Design review of a nanobody against a DUF3310 domain-containing protein

The surface covered by the binder was a helical face of the DUF3310 domain-containing protein from Limosilactobacillus fermentum, where acidic and basic side chains lay beside a hydrophobic patch. All structures and binding outcomes described here were computed, and none was measured.

Target sequence: MAISFCYLNMLKYEQRAGRKTKDPSEDLKKARTYYDEYVKLLKKRADGEIHDHGLERVLDCSDLKARTGTYLKRLDRIEEDIKSGRAKL

Starting nanobody (VHH): QVQLVESGGGLVQSGDSLRLSCTASGRRIFGMLVGWYRQAPGKRRELVADIAPYGSITYADSVKGRFTISRDNTKDTVYLQMNSLKPEDTAVYYCNAFDFPTGERYWGKGTQVTVSS

A model of the two together, with the target as the first chain:
């Protein structure tokens, strides 16, 4: 499974969960699953087990760090909104 | 700066259970990929189990069904419940944390597990 695939699915399911268009709790669960896989693959890369840098060929490293650095907080905010019924609009 | 302290190791008999704990200080462990590695004399260090921030788990084939990894983010602690221990499980067990997005890695000093026949 490619690192870029996990990253793109993280964003896809985060965006779907934030829009609340179908099953936002299920979309949030999927986003979290892809985040876990993304982190696992990044560790494997750091350990030299895989050599996948395809994402860095199309995204700037500083932008990538900024986007991923706020991801957990963005998912927590979506979860709070789902639980409270906010952001249905 | 993150410090990892392992505990719960010891000498036990085949078939016994042990529970290892890895407690972090300096930062919260939520967001980190935390795992247990082990190294027996003359062997390479190998992954035993790890647990990702949202609970995705990996086990080595040799421990599946016998070991269970879990995390308690409120205590900044990761546990390894080791059941049905065998002599081949004898090793020093190390806790490792991988912090994303920084890429920083932290290792504990290890705790000895010895399983006698």
């Amino acid at each position: 499974m490619a690192i870029s695939f996990c990253y793109l699915n993280m964003l896809k399911y985060e965006q779907r969960a934030g829009r609340k268009t179908k099953d936002p709790s299920e979309d949030l669960k999927k986003a979290r699953t892809y985040y876990d896989e993304y982190v696992k693959l990044l560790k494997k890369r750091a350990d030299g087990e895989i050599h996948d840098h395809g994402l860095e060929r199309v995204l700037d490293c500083s932008d990538l760090k900024a986007r991923t650095g706020t991801y957990l907080k963005r998912l927590d905010r979506i979860e709070e909104d789902i639980k409270s019924g906010r952001a249905k609009l | 700066q993150v410090q990892l302290v392992e505990s719960g190791g010891g000498l036990v008999q085949s078939g016994d259970s042990l529970r290892l704990s890895c407690t972090a200080s300096g930062r919260r462990i939520f967001g980190m990929l935390v795992g247990w590695y082990r190294q027996a004399p003359g062997k390479r260090r190998e992954l035993v189990a790890d647990i990702a921030p949202y609970g995705s788990i990996t086990y080595a084939d040799s421990v599946k069904g016998r070991f269970t990894i879990s995390r308690d983010n409120t205590k900044d602690t990761v546990y390894l419940q080791m059941n049905s221990l065998k002599p081949e499980d004898t090793a020093v067990y190390y806790c490792n944390a991988f912090d994303f997005p920084t890429g920083e890695r932290y290792w504990g000093k290890g705790t000895q597990v010895t399983v006698s026949s």

Residues are numbered sequentially along each chain, not by an antibody scheme. At the start, the binder's CDR2 loop lay around target D36 and K40, while L33 in CDR1 rested on target K40 and K43. In CDR3, F98 and F100 covered target V39 and L42, and R105 paired with target D47. Each step changed the best design up to that point, called the parent sequence.

The first step made Y54T+S56T+F98Y, a variant predicted to gain affinity. In CDR2, T54 gave up the tyrosine's packing against target Y35 and L75 but added hydrogen bonds to target D36 and the backbone of R32. T56 also added a hydrogen bond to that aspartate. In CDR3, Y98 kept the old packing, while binder P53 reached target V39 and binder N96 bonded to target K43. Short hydroxyl side chains plausibly suited the carboxylate, though no replacement was tested alone. This became the parent sequence.

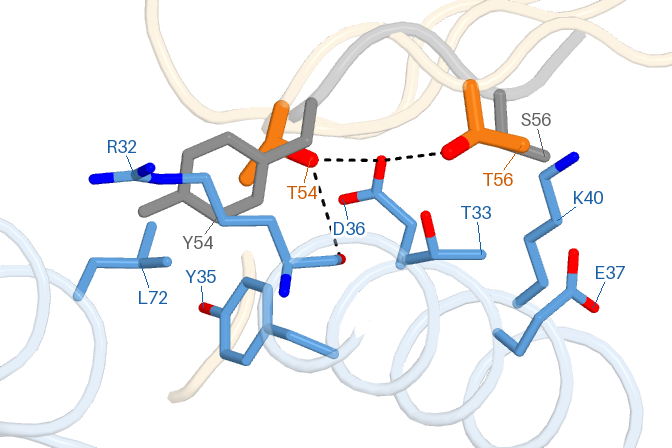
Y54T and S56T near target R32, Y35, D36 and L72, with old side chains in gray, new ones in orange and target residues in blue. In every panel, a dashed line is a polar contact in that particular model; some don't hold up in repeat predictions, and the text doesn't count them.

The binder bearing L33W+A52V+G55N was predicted to stick far worse than the parent sequence. L33 had rested on target V39, K40 and K43, while A52 and the G55 backbone met target D36. The variant could not be placed reliably, so its contacts were unknown. Crowding by tryptophan or loss of glycine's backbone freedom may have been responsible.

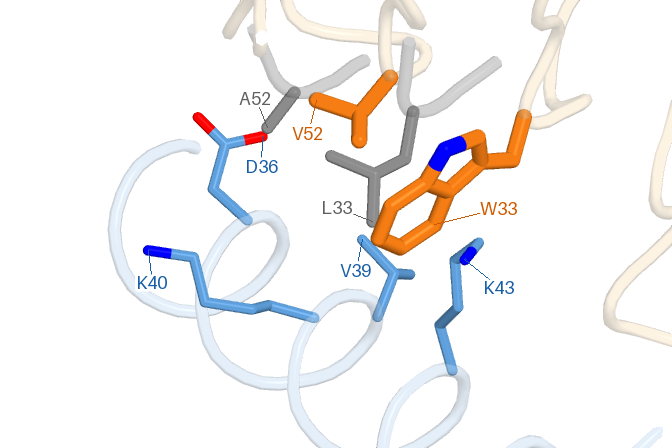
L33W and A52V with target D36, V39, K40 and K43.

When G31I+Y98W+R105N was introduced, modelled binding held about steady. Position 31 in CDR1 made no lasting contact in either form, and W98 covered target V39, L42 and K43 as tyrosine had. N105 lost the arginine's salt bridge to target D47 and its hydrogen bond to the A46 backbone, and binder framework Y37 lost its bond to target K43. The contacts did not explain why these losses cost so little. The parent sequence was kept.

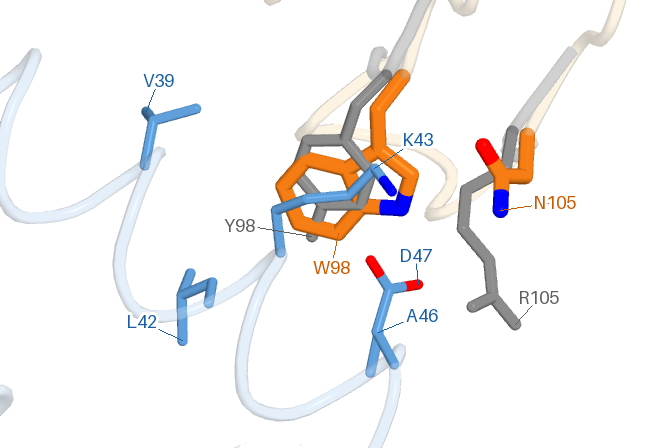
Y98W and R105N beside target V39, L42, K43, A46 and D47.

The short version for T56V+F100I+R105K: likely worse binding. Lacking a hydroxyl, V56 lost the side-chain hydrogen bond to target D36, although it gained contacts with T33 and K40 there. I100 touched only target V39, where phenylalanine had also reached Y35, Y38, L42 and T68. K105 kept the salt bridge to target D47 but let go of A46. Each site lost something, so the cause could not be isolated.

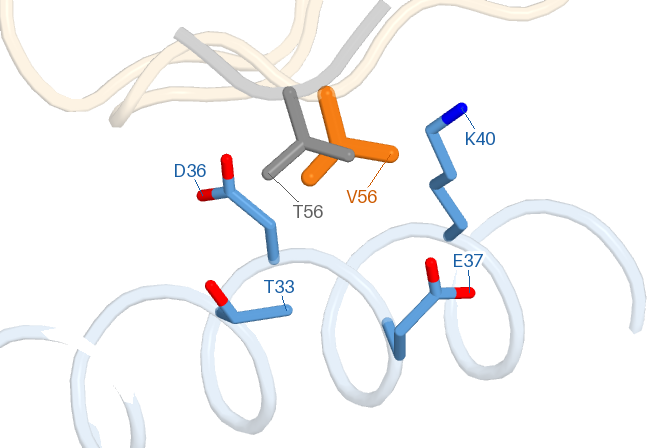
T56V among target T33, D36, E37 and K40.

For the target, L33F+G55P+T56N was computed to be strongly unfavorable. No dependable bound arrangement emerged. In the parent sequence, G55 and T56 had hydrogen-bonded to target D36. Proline has no backbone amide hydrogen to donate and restricts a loop's shape, so it may have disrupted that grip. The ring at binder position 33 may also have fitted poorly against target V39, K40 and K43.

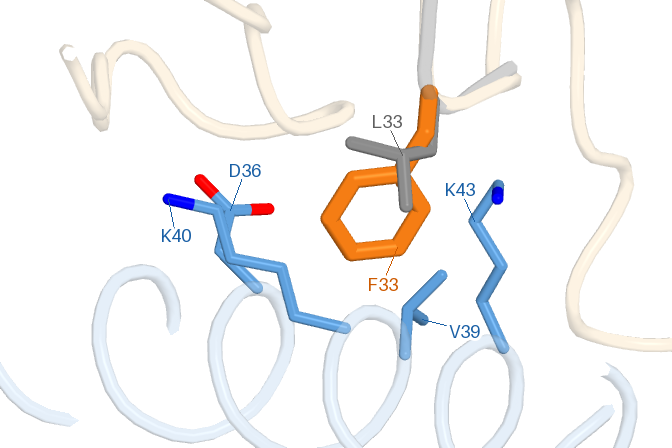
L33F laid onto the parent sequence's pose, near target D36, V39, K40 and K43.

The T54Y+Y98F+P101L variant was predicted to lose a great deal of affinity. Restoring Y54 recovered packing on target Y35 and L75 but removed threonine's added bonds to D36 and the R32 backbone. F98 shifted from target V39 toward A46, and L101 in CDR3 settled against target T68 and G69, where proline had only grazed G69. The new packing apparently did not make up for the lost polar contacts or a change in loop shape.

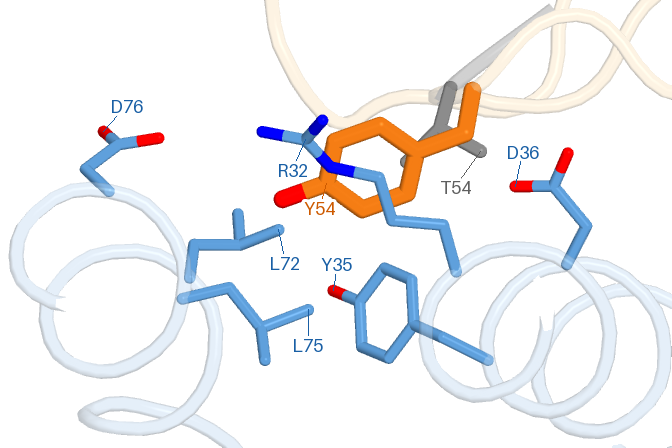
T54Y with target R32, Y35, D36, L72 and L75.

The binder carrying L33F+G55H+Y98I was expected to hold the target far less well than the parent sequence. Its position on the target was too uncertain to read contacts from. L33 and Y98 had both leaned on target V39 and K43, and the G55 backbone had bonded to target D36. Binder positions 33 and 55 had again changed together, leaving open which was the sensitive one.

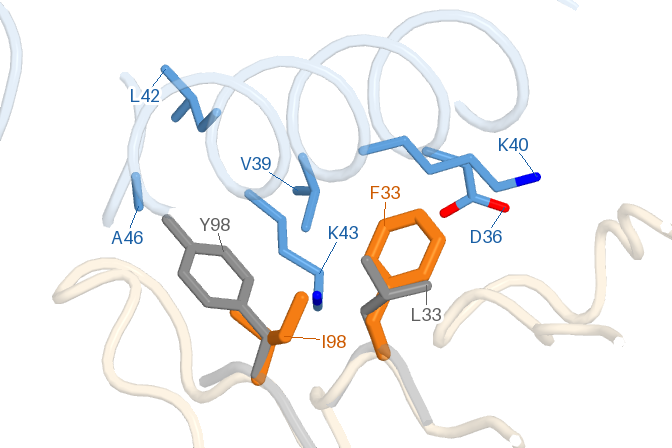
L33F and Y98I laid onto the parent sequence's pose, by target V39, K40, L42 and K43.

Introducing D50S+Y98S+F100Y gave much looser predicted binding, with no trustworthy complex. Serine could not reproduce the salt bridge between D50 in CDR2 and target K40. In CDR3, S98 removed the ring that had covered target V39, L42 and K43, while Y100 added a hydroxyl at a largely hydrophobic contact. Losing a charge pair and nonpolar cover together was a plausible cause.

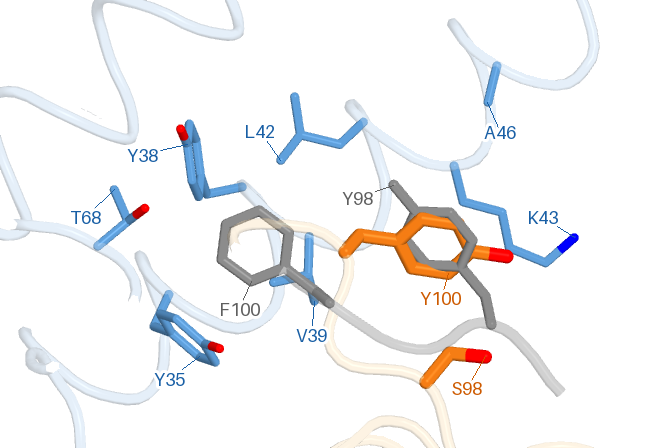
F100Y and Y98S near target Y35, Y38, V39, L42 and K43.

In short, I29V+Y98F+F100P meant likely better binding. Position 29 in CDR1 had no steady contact before or after, and F98 kept the packing on target V39, L42 and K43. P100 retained only target V39 from the phenylalanine's broad footprint, but binder P101 now lay against target T68 and binder R105 against target K43. Adjacent prolines may have stiffened CDR3 in a useful shape, though the contacts alone did not account for the gain. This became the parent sequence, retaining T54 and T56.

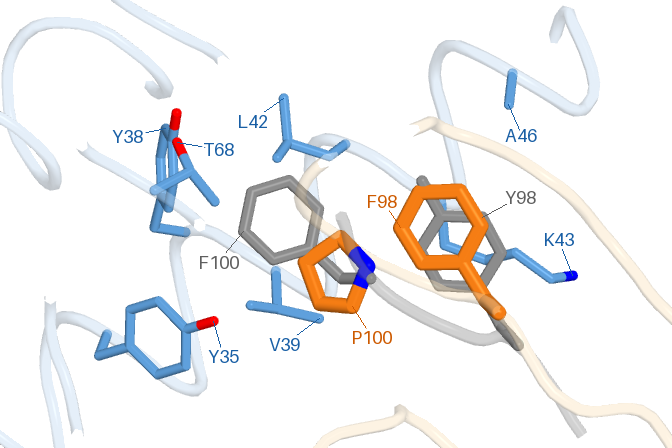
F100P and Y98F with target Y35, V39, L42, K43 and T68.

Against this target, P53F+P100M+R105W was modelled as highly unfavorable, and no reliable placement was found. P53 in CDR2 had sat on target Y35 and V39, P100 on target V39, and R105 had paired with target D47. Removing prolines from both loops may have loosened their shapes, while tryptophan could not supply the arginine's charge.

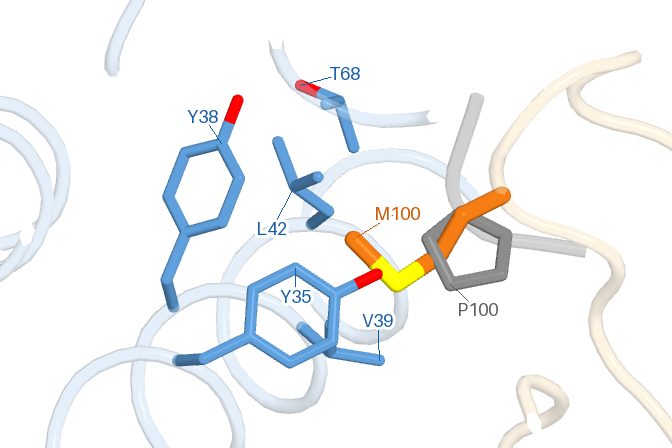
P100M laid onto the parent sequence's pose, beside target Y35, Y38, V39, L42 and T68.

The D50E+T56V+F98I variant was expected to suffer a large loss of affinity. E50 kept the negative charge but only brushed target K40, suggesting that the salt bridge depended on side-chain length. V56 scarcely reached target D36, and I98 lost target V39. Binder T54 and G55 also lost hydrogen bonds to target R32 and D36 respectively, as though CDR2 had lifted from the helix.

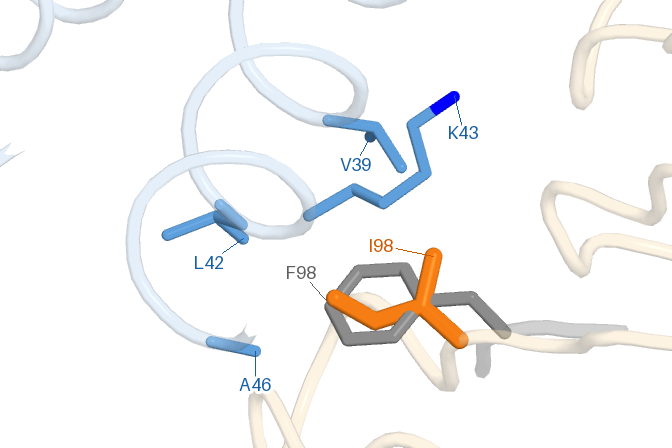
F98I with target V39, L42, K43 and A46.

The binder with P100W+P101L+R105L was predicted to adhere much more weakly than the parent sequence. W100 hydrogen-bonded to target Y35 and spread beyond V39 onto L42, T68 and G69. However, L101 left the proline's place on target T68 and G69, and L105 kept target K43 while losing A46 and D47. A broader footprint at binder position 100 was apparently not enough to offset the other changes.

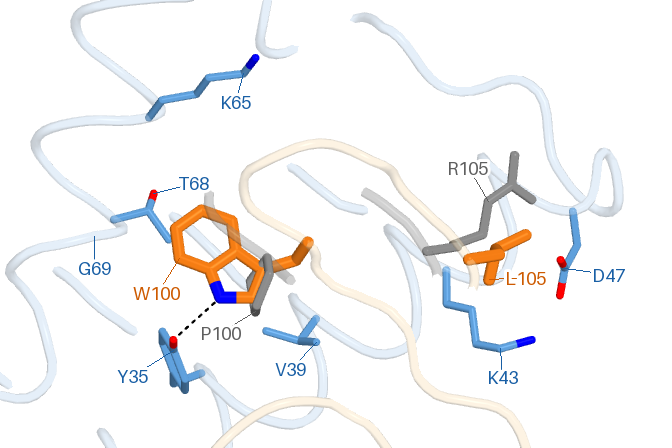
P100W and R105L near target Y35, V39, K43, D47 and T68.

With P53W+T56H+R105L introduced, computed binding became far looser, and the complex was too uncertain to interpret. Large rings replaced P53, which had lain on target Y35 and V39, and T56, which had bonded to target D36. They may have crowded CDR2, while L105 had no charge to offer target D47.

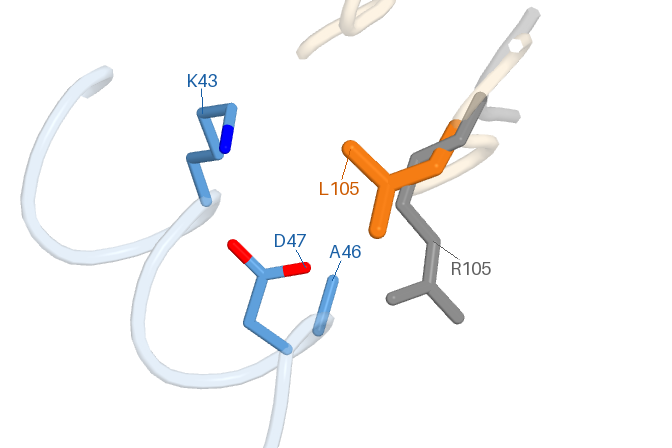
R105L beside target K43, A46 and D47.

The brief verdict on P53F+P101T+R105Y: likely much worse binding. The replacements removed the prolines that had met target Y35 and V39 and target T68 and G69, along with the arginine paired with target D47. No credible binding geometry resulted. As before, an aromatic residue at binder position 53 came with a change at 105, so it could not be blamed alone.

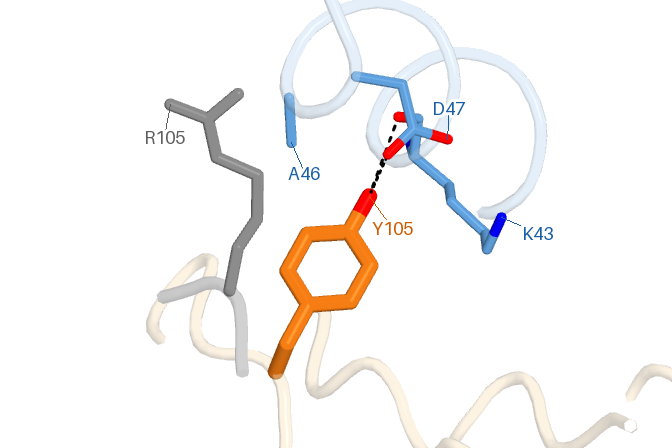
R105Y beside target K43, A46 and D47.

On the target, A52H+T56R+T58D had about no net predicted effect. Within CDR2, H52 added a hydrogen bond to target D36, and D58 turned a hydrogen bond with target K40 into a salt bridge. R56 traded its bonds to target D36 for a salt bridge with target E37, but brought its positive charge near K40. Binder T54 also lost its bond to the target R32 backbone. Gains and losses seemed to cancel, and the parent sequence stayed.

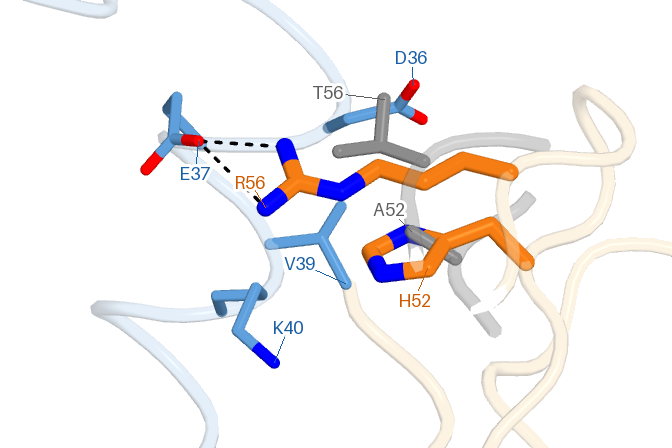
T56R and A52H with target D36, E37, V39 and K40.

The T56K+T58S+R105H variant was predicted to lose affinity. K56 paired with target E37 at the expense of the threonine's bonds to D36, while S58 preserved the hydrogen bond to target K40. H105 only skimmed target K43, A46 and D47, which arginine had engaged. Unlike the previous step, this one supplied no new partner for target D36, which may have contributed.

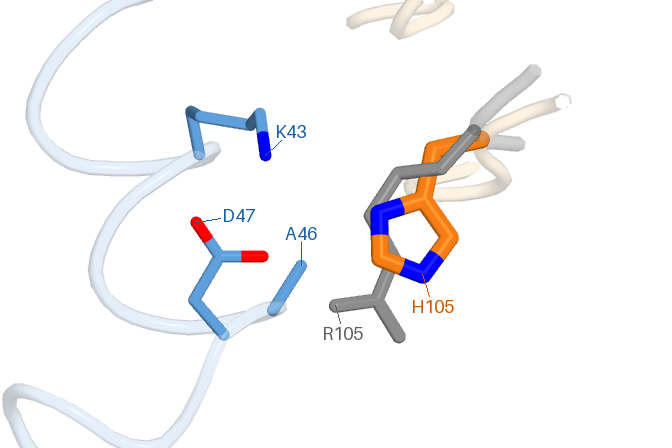
R105H near target K43, A46 and D47.

The binder bearing T58I+P100A+P101F was modelled as sticking far worse than the parent sequence. I58 had no hydroxyl to bond with target K40. A100 still touched target V39, but F101 kept only target G69 and lost T68, and binder R105 came off target K43. The missing hydrogen bond and a more flexible CDR3 were both reasonable explanations.

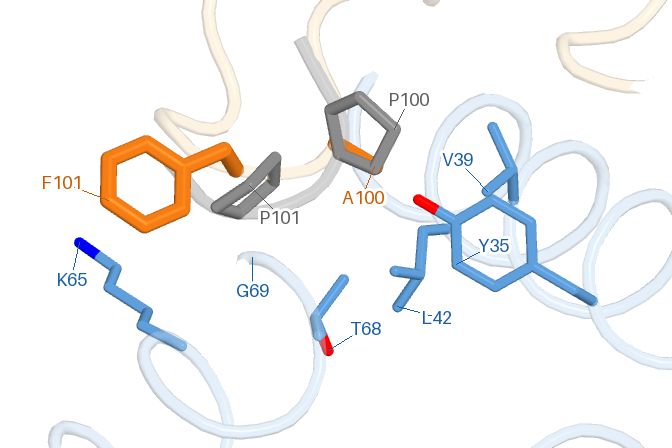
P101F and P100A with target V39, K65, T68 and G69.

The best design overall came from the ninth step and was predicted to bind better than the start, with a confidently modelled interface. It carried I29V+Y54T+S56T+F100P, position 98 having returned to phenylalanine.

Final sequence: QVQLVESGGGLVQSGDSLRLSCTASGRRVFGMLVGWYRQAPGKRRELVADIAPTGTITYADSVKGRFTISRDNTKDTVYLQMNSLKPEDTAVYYCNAFDPPTGERYWGKGTQVTVSS

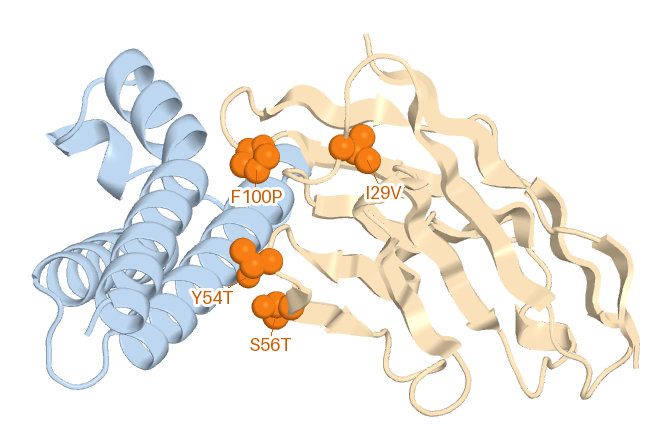
The whole final complex, with the target in pale blue, the binder in pale orange and side chains that differ from the start as orange spheres.

The predictions favored a binder that met the target's charged residues with polar partners. Binder T54, G55 and T56 surrounded target D36 with hydroxyl and backbone hydrogen bonds, binder D50 and T58 held target K40, and binder Y37 bonded to target K43. On the hydrophobic patch around target V39, they favored leucine at binder position 33, proline at 53 and an aromatic ring at 98. Prolines at 100 and 101 fitted against target V39, T68 and G69, and wider contact at 100 was no guarantee of improvement. Arginine at 105 suited target A46 and D47, although one variant with asparagine there held level.

The predictions disfavored combinations that enlarged binder L33 while replacing G55, put an aromatic ring at 53, removed the ring at 98, or replaced D50 or P101. Giving up T56 broke even only when H52 and D58 came with it. Because every step combined replacements, these preferences describe groups of changes more securely than any single residue.